Interface mutations in a nanobody designed against LptB

The target was the lipopolysaccharide export system ATP-binding protein LptB from Pseudomonadota.

Target sequence: MCPATQAISSIDDEDISLLPLHARARRGIGYLPQEASIFRRLSVYDNLMAVLQIRDDLTSEQREDRAKELMEEFHIEHLRDSLGQALSGGERRRVEIARALAANPKFILLDEPFAGVDPISVIDIKRIIEHLRDSGLGVLITDHNVRETLAVCERAYIVSQGHLIAHGTPQQILEDEQVKRVYLGEDFRL

Starting nanobody, numbered sequentially along the chain: QVQLVESGGGLVQAGGSLRLSCAASGFTISKANMAWFRRAPGKEREFVAAILRSSGSTYYADSVKGRFTISRDHAKNTVSLQMNSLRPEDTAVYYCAATLRLSDSNFNPDELQYWGQGTRVTVSA

All structures and outcomes described here were computed from models of the binding interface, and none was measured.

Round 1 introduced D104I in CDR3, where the binder's Asp104 had formed salt bridges with target Arg55 and Arg66 and hydrogen bonds with target Asn104. The variant was predicted to underperform the parent sequence and was discarded. It had no reliable pose, probably because isoleucine cannot supply the negative charge that paired with the arginines.

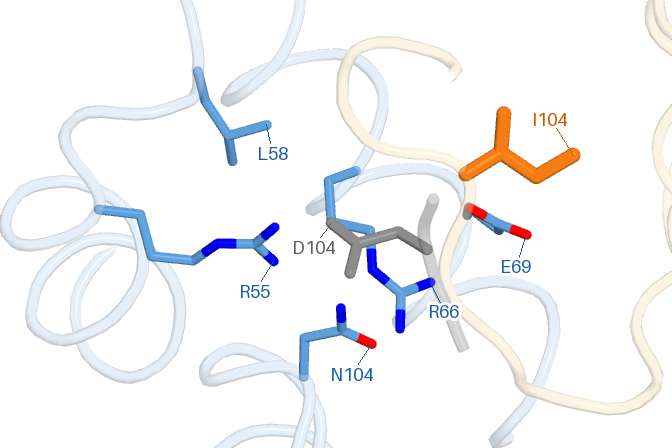
D104I is shown with the old side chain in gray, the new one in orange, and target Arg55, Leu58, Arg66, Glu69 and Asn104 in blue. Each close-up shows one of several predicted models, with close polar atoms joined by dashes; the text counts only contacts that most of the models share.

Round 2 combined L102V/S103Y in CDR3. Leu102 had rested against target Glu73 and His131, with its backbone hydrogen-bonded to Arg66, while Ser103 had grazed target Arg66, Asn104 and Leu137. The pair weakened predicted binding and was dropped. The binder's placement became uncertain. A shorter valine may have lost packing, or a bulky tyrosine may have crowded the loop.

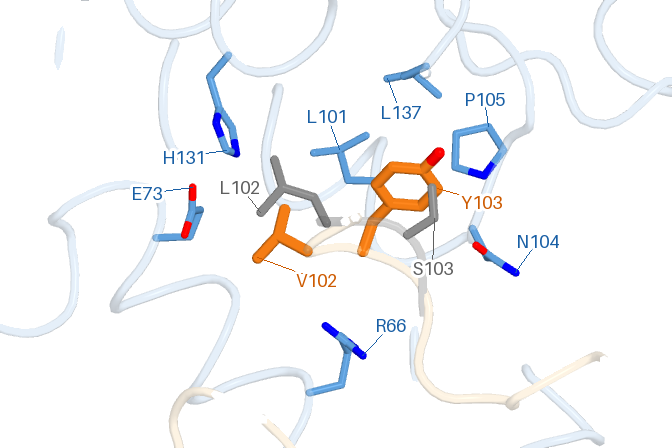
L102V/S103Y is shown near target Arg66, Glu73, Asn104, His131 and Leu137.

Round 3 tested L52Y/L100R. Leu52 in CDR2 had lain against target Asp65, and Leu100 in CDR3 had made no consistent contact. With these mutations, the design ranked below the parent sequence in predicted binding and was set aside. No dependable pose emerged to show which mutation was responsible.

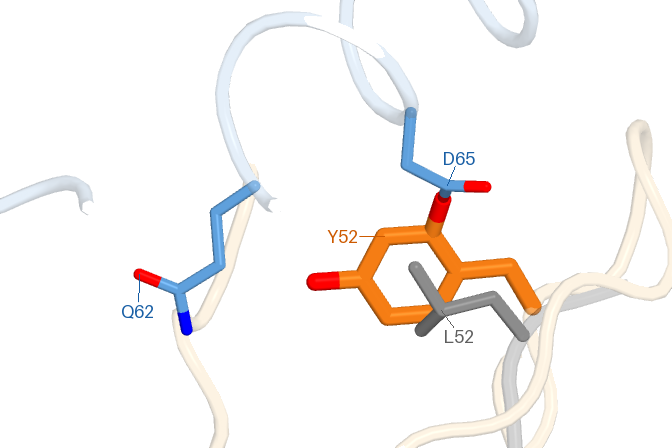
The L52Y mutation is shown beside target Gln62 and Asp65.

Round 4 made L52Y alone, again replacing the leucine next to Asp65 on a target helix. The variant was expected to underperform the parent sequence and was not kept. Its contacts could not be assigned, but the result suggested that the starting loops did not readily accommodate the larger ring.

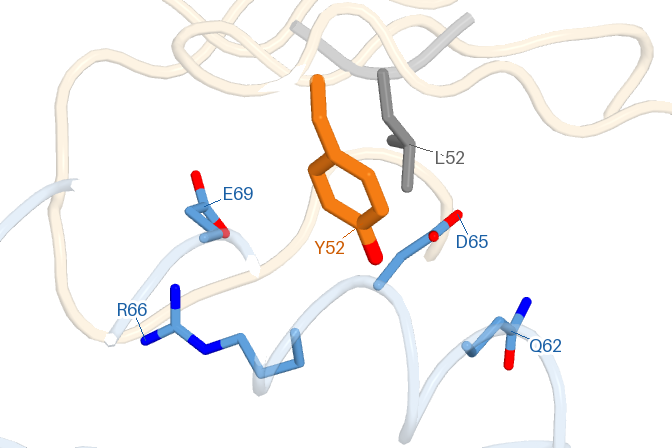
L52Y is shown with target Gln62, Asp65, Arg66 and Glu69.

Round 5 introduced R53S/S55N in CDR2. Arg53 had formed a salt bridge with target Glu69, and Ser55 a hydrogen bond with target Asp65. The mutations weakened modelled binding and were rejected. No convincing complex was obtained. Removing a positive charge opposite this acidic helix was a plausible cause, although the asparagine may also have contributed.

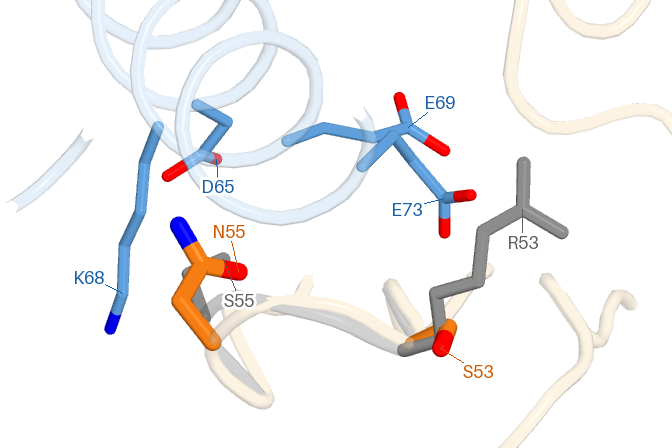
R53S/S55N is laid onto the parent's pose beside target Asp65, Lys68, Glu69 and Glu73.

Round 6 tested N33H/F107T. Asn33 in CDR1 had been in faint contact with target Glu69, as had Phe107 in CDR3 with target Gln62. The predictions ranked this binder below the parent sequence, so the starting design remained in place. The pose was unresolved, and such marginal contacts did not explain the decline.

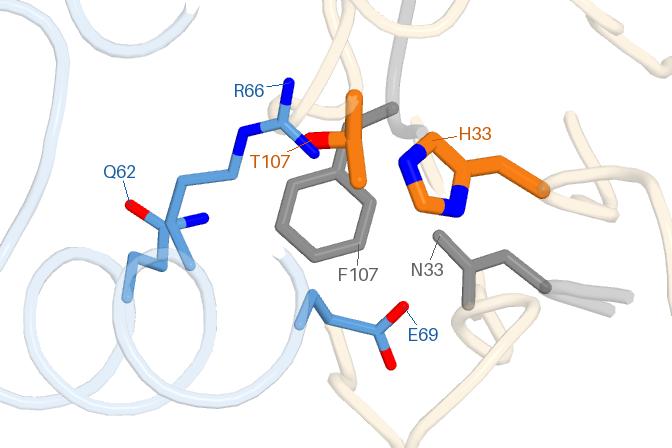
N33H/F107T is shown with target Gln62, Arg66 and Glu69.

Round 7 combined L52Y/N106L, replacing the CDR2 leucine that touched target Asp65 and a CDR3 asparagine with no stable target contact. The variant was predicted to outperform the parent sequence and replaced it. Tyr52 lay against both Asp65 and Glu69 of the target, while Leu106 found no steady partner. Binder Arg53 gave up its salt bridge with Glu69 and gained a hydrogen bond to target Ser135. Binder Ser54 exchanged its packing against Glu69 for a backbone hydrogen bond, and bonded to target Glu73 in place of Glu72. Since L52Y alone had been unfavorable, N106L evidently made the difference in the presence of tyrosine, perhaps by altering how CDR3 sat beside CDR2.

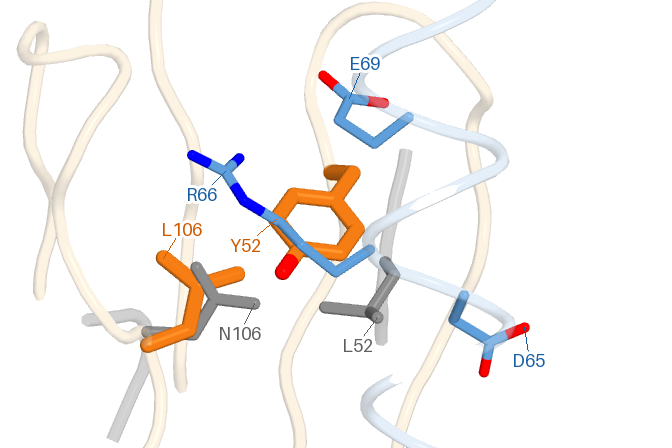
L52Y/N106L is shown with target Asp65, Arg66 and Glu69.

Round 8 introduced R53G/S55G in CDR2. In the new parent, Arg53 had formed a salt bridge with target Glu73 and a hydrogen bond with Ser135. Binder Ser55 had nestled among target Lys68, Glu69 and Glu72, hydrogen-bonding to Glu69. The pair greatly weakened predicted binding and was discarded. The binder could no longer be placed reliably, probably because the glycines removed polar side chains and made the loop more flexible.

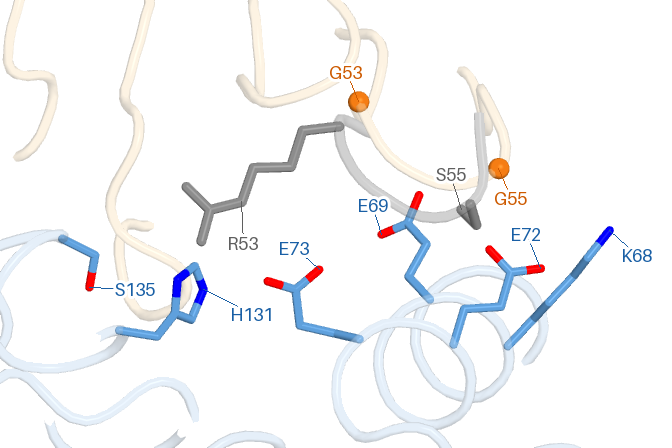
R53G/S55G is shown with target Lys68, Glu69, Glu72, Glu73 and Ser135.

Round 9 tested Y52R/D110E. Binder Tyr52 had covered target Asp65 and Glu69, whereas Asp110 in CDR3 had lacked a regular partner. The variant ranked below the parent sequence in computed binding and was dropped. Its pose was uncertain. Arginine might seem suited to these acidic residues, but it may have replaced the ring's packing poorly, and an effect of D110E could not be excluded.

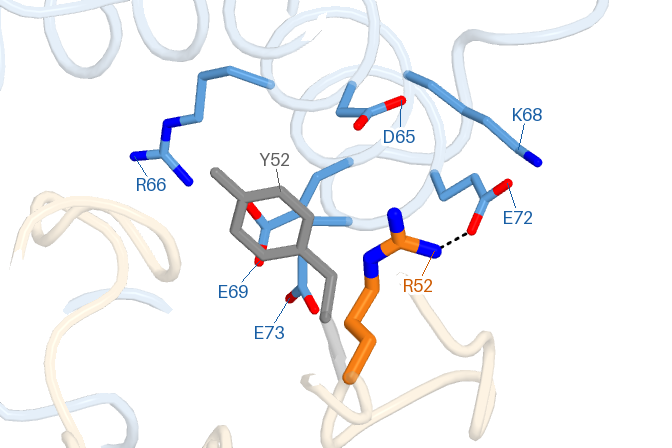
The Y52R mutation is shown among target Asp65, Arg66, Lys68, Glu69, Glu72 and Glu73.

Round 10 made L100R alone, at a CDR3 leucine that now brushed target Ser135. The variant was predicted to underperform the parent sequence by a wide margin and was rejected. No trustworthy pose was found. Losing so light a contact hardly explained the drop, and the long, charged side chain may instead have disturbed the loop in this background.

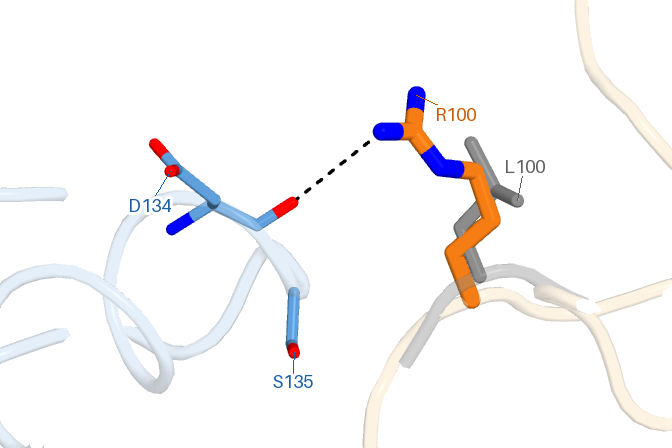
L100R is shown beside target Asp134 and Ser135.

Round 11 combined L100R/D110E, changing the same leucine near target Ser135 and the CDR3 aspartate that had no lasting contact. Modelled binding weakened sharply, and the parent sequence was retained. The complex was again poorly defined. Lengthening the acidic side chain at binder position 110 evidently did not compensate for Arg100.

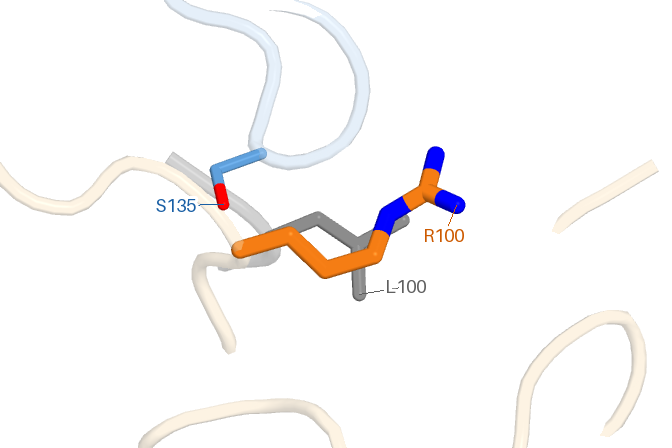
The L100R mutation is shown beside target Ser135.

Round 12 introduced S105L in CDR3, where the serine had only skimmed target Asn104. With S105L, the binder was predicted to rank above the parent sequence, and the mutation was carried forward. Leu105 lightly touched the target loop residues Arg55, Asp57, Leu58 and Asn104, while binder Tyr59 lost its packing against target Gln62. The larger nonpolar side chain may have filled space near Leu58, though these contacts were too light to establish the cause.

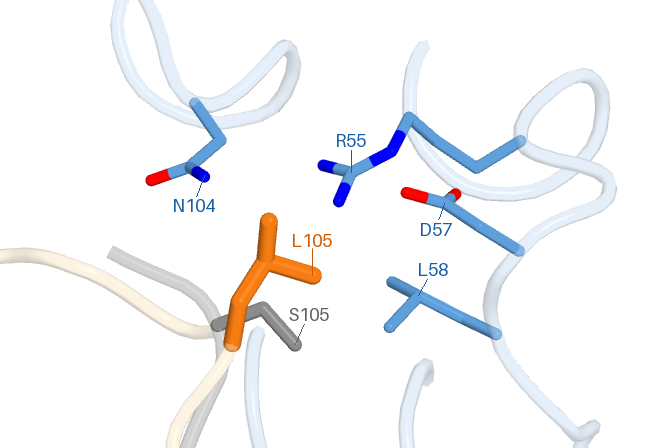
S105L is shown with target Arg55, Asp57, Leu58 and Asn104.

Round 13 tested Y52L/F107S. Tyr52 in CDR2 had lain across target Asp65 and Glu69, and Phe107 in CDR3 had by now settled against target Gln62. The variant was predicted to fall far short of the parent sequence and was not kept. It adopted no clear pose. Loss of aromatic packing along the helix was a likely reason, but the contributions of the rings could not be separated.

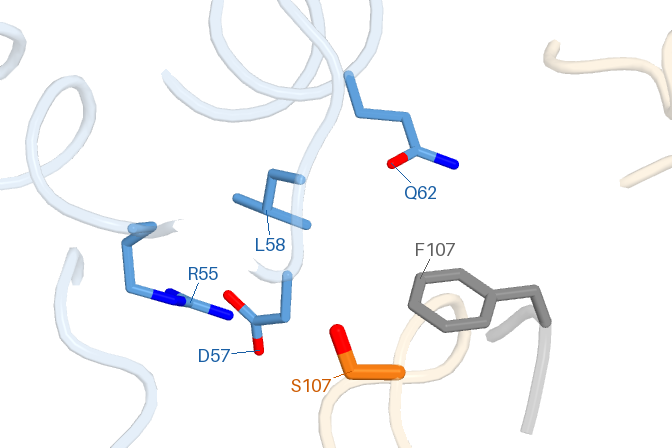
The F107S mutation is laid onto the parent's pose near target Arg55, Asp57, Leu58 and Gln62.

Round 14 combined N33H/L100R. Asn33 in CDR1 had made only glancing contact with target Glu69, and Leu100 in CDR3 with target Ser135. The pair strengthened predicted binding and entered the parent sequence. His33 packed against Glu69, whereas Arg100 still only grazed Ser135. Because L100R alone had been strongly unfavorable, the histidine's added packing may have supported an arrangement that accommodated the arginine. However, binder Leu105 had been acquired in the meantime, and N33H was never tested alone.

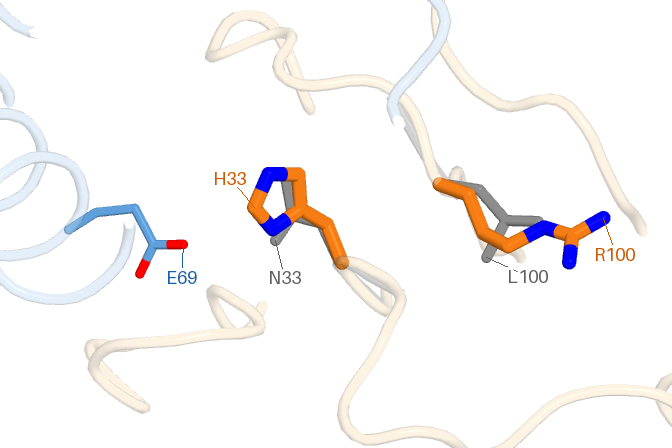
N33H/L100R is shown with target Glu69.

Round 15 introduced R101S/D104Y in CDR3. Arg101 had lightly touched target Ser135 and Gly136, and Asp104 had maintained its salt bridges with target Arg55 and Arg66 and its hydrogen bonds with target Asn104. The variant ranked far below the parent sequence in predicted binding and was discarded. No reliable contacts could be identified. As with D104I, loss of the carboxylate was the likeliest explanation, although R101S may have added to it.

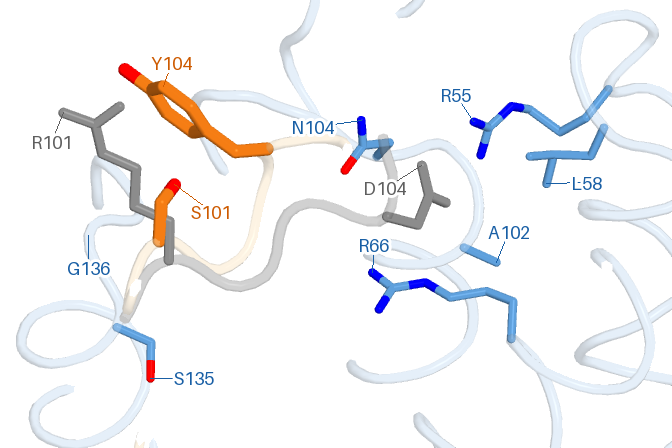
R101S/D104Y is laid onto the parent's pose near target Arg55, Arg66, Asn104, Ser135 and Gly136.

Round 16 tested S103T/L112Y in CDR3. Ser103 had brushed target Arg66 and Asn104, and Leu112 had made no persistent contact. The variant was predicted to outperform the parent sequence and was adopted. Thr103 kept the same light contacts, and Tyr112 gained no steady partner. Binder Asp104 gained packing against target Leu58 but lost its hydrogen bonds to target Asn104. This suggested a small repositioning of the loop, which could not be assigned to either mutation.

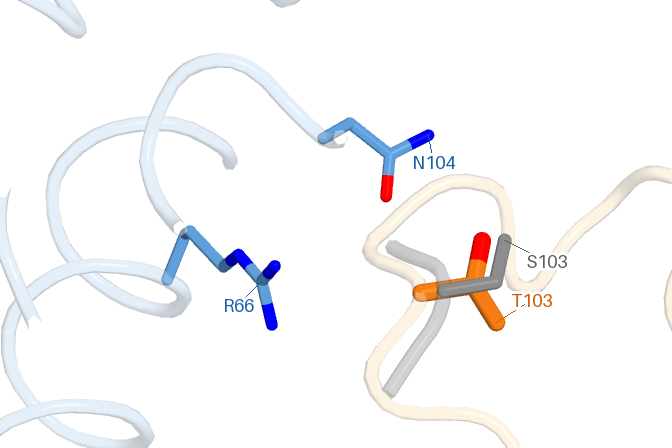
The S103T mutation is shown beside target Arg66 and Asn104.

The best design overall came from round 16 and carried N33H/L52Y/L100R/S103T/S105L/N106L/L112Y. It ranked far above the starting nanobody in predicted binding, and its interface was modelled with confidence.

Final sequence: QVQLVESGGGLVQAGGSLRLSCAASGFTISKAHMAWFRRAPGKEREFVAAIYRSSGSTYYADSVKGRFTISRDHAKNTVSLQMNSLRPEDTAVYYCAATRRLTDLLFNPDEYQYWGQGTRVTVSA

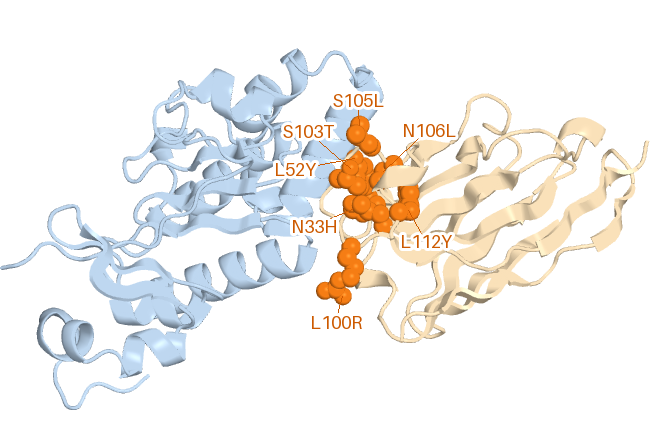
The whole final complex is shown with the target in pale blue, the binder in pale orange, and side chains that differ from the start as orange spheres.

Taken together, the predictions favored a binder that matched both the acidic helix running from target Glu61 to Glu73 and the basic patch formed by target Arg55 and Arg66. The clearest preference was for aspartate at binder position 104, whose salt bridges to that patch persisted even when its hydrogen bonds to target Asn104 were lost. Binder Leu102 also carried the final interface, packing against target Glu73 and Ser135 and using its backbone to hydrogen-bond with Arg66 and Ser135. Along the helix, the favored binder placed an aromatic Tyr52 over target Asp65, Arg66 and Glu69, a positive Arg53 against Glu73, and small, hydrogen-bonding serines at positions 54 and 55 beside Glu69 to Glu73. Binder Ser57, Tyr59 and framework Lys65 extended this surface to target Asp65, Gln62 and Glu61, respectively, and leucine was preferred to serine at binder position 105.

The predictions disfavored replacing binder Asp104 with a hydrophobic residue, as well as paired mutations that removed Arg53 and Ser55, removed Phe107, or shortened Leu102 beside a bulky residue 103. Other preferences depended on context. Tyr52 was favored only once Leu106 accompanied it, and Arg100, which ultimately hydrogen-bonded to the backbone of target Asp134, only in binders that also carried His33 and Leu105. The models therefore supported keeping these residues in combination.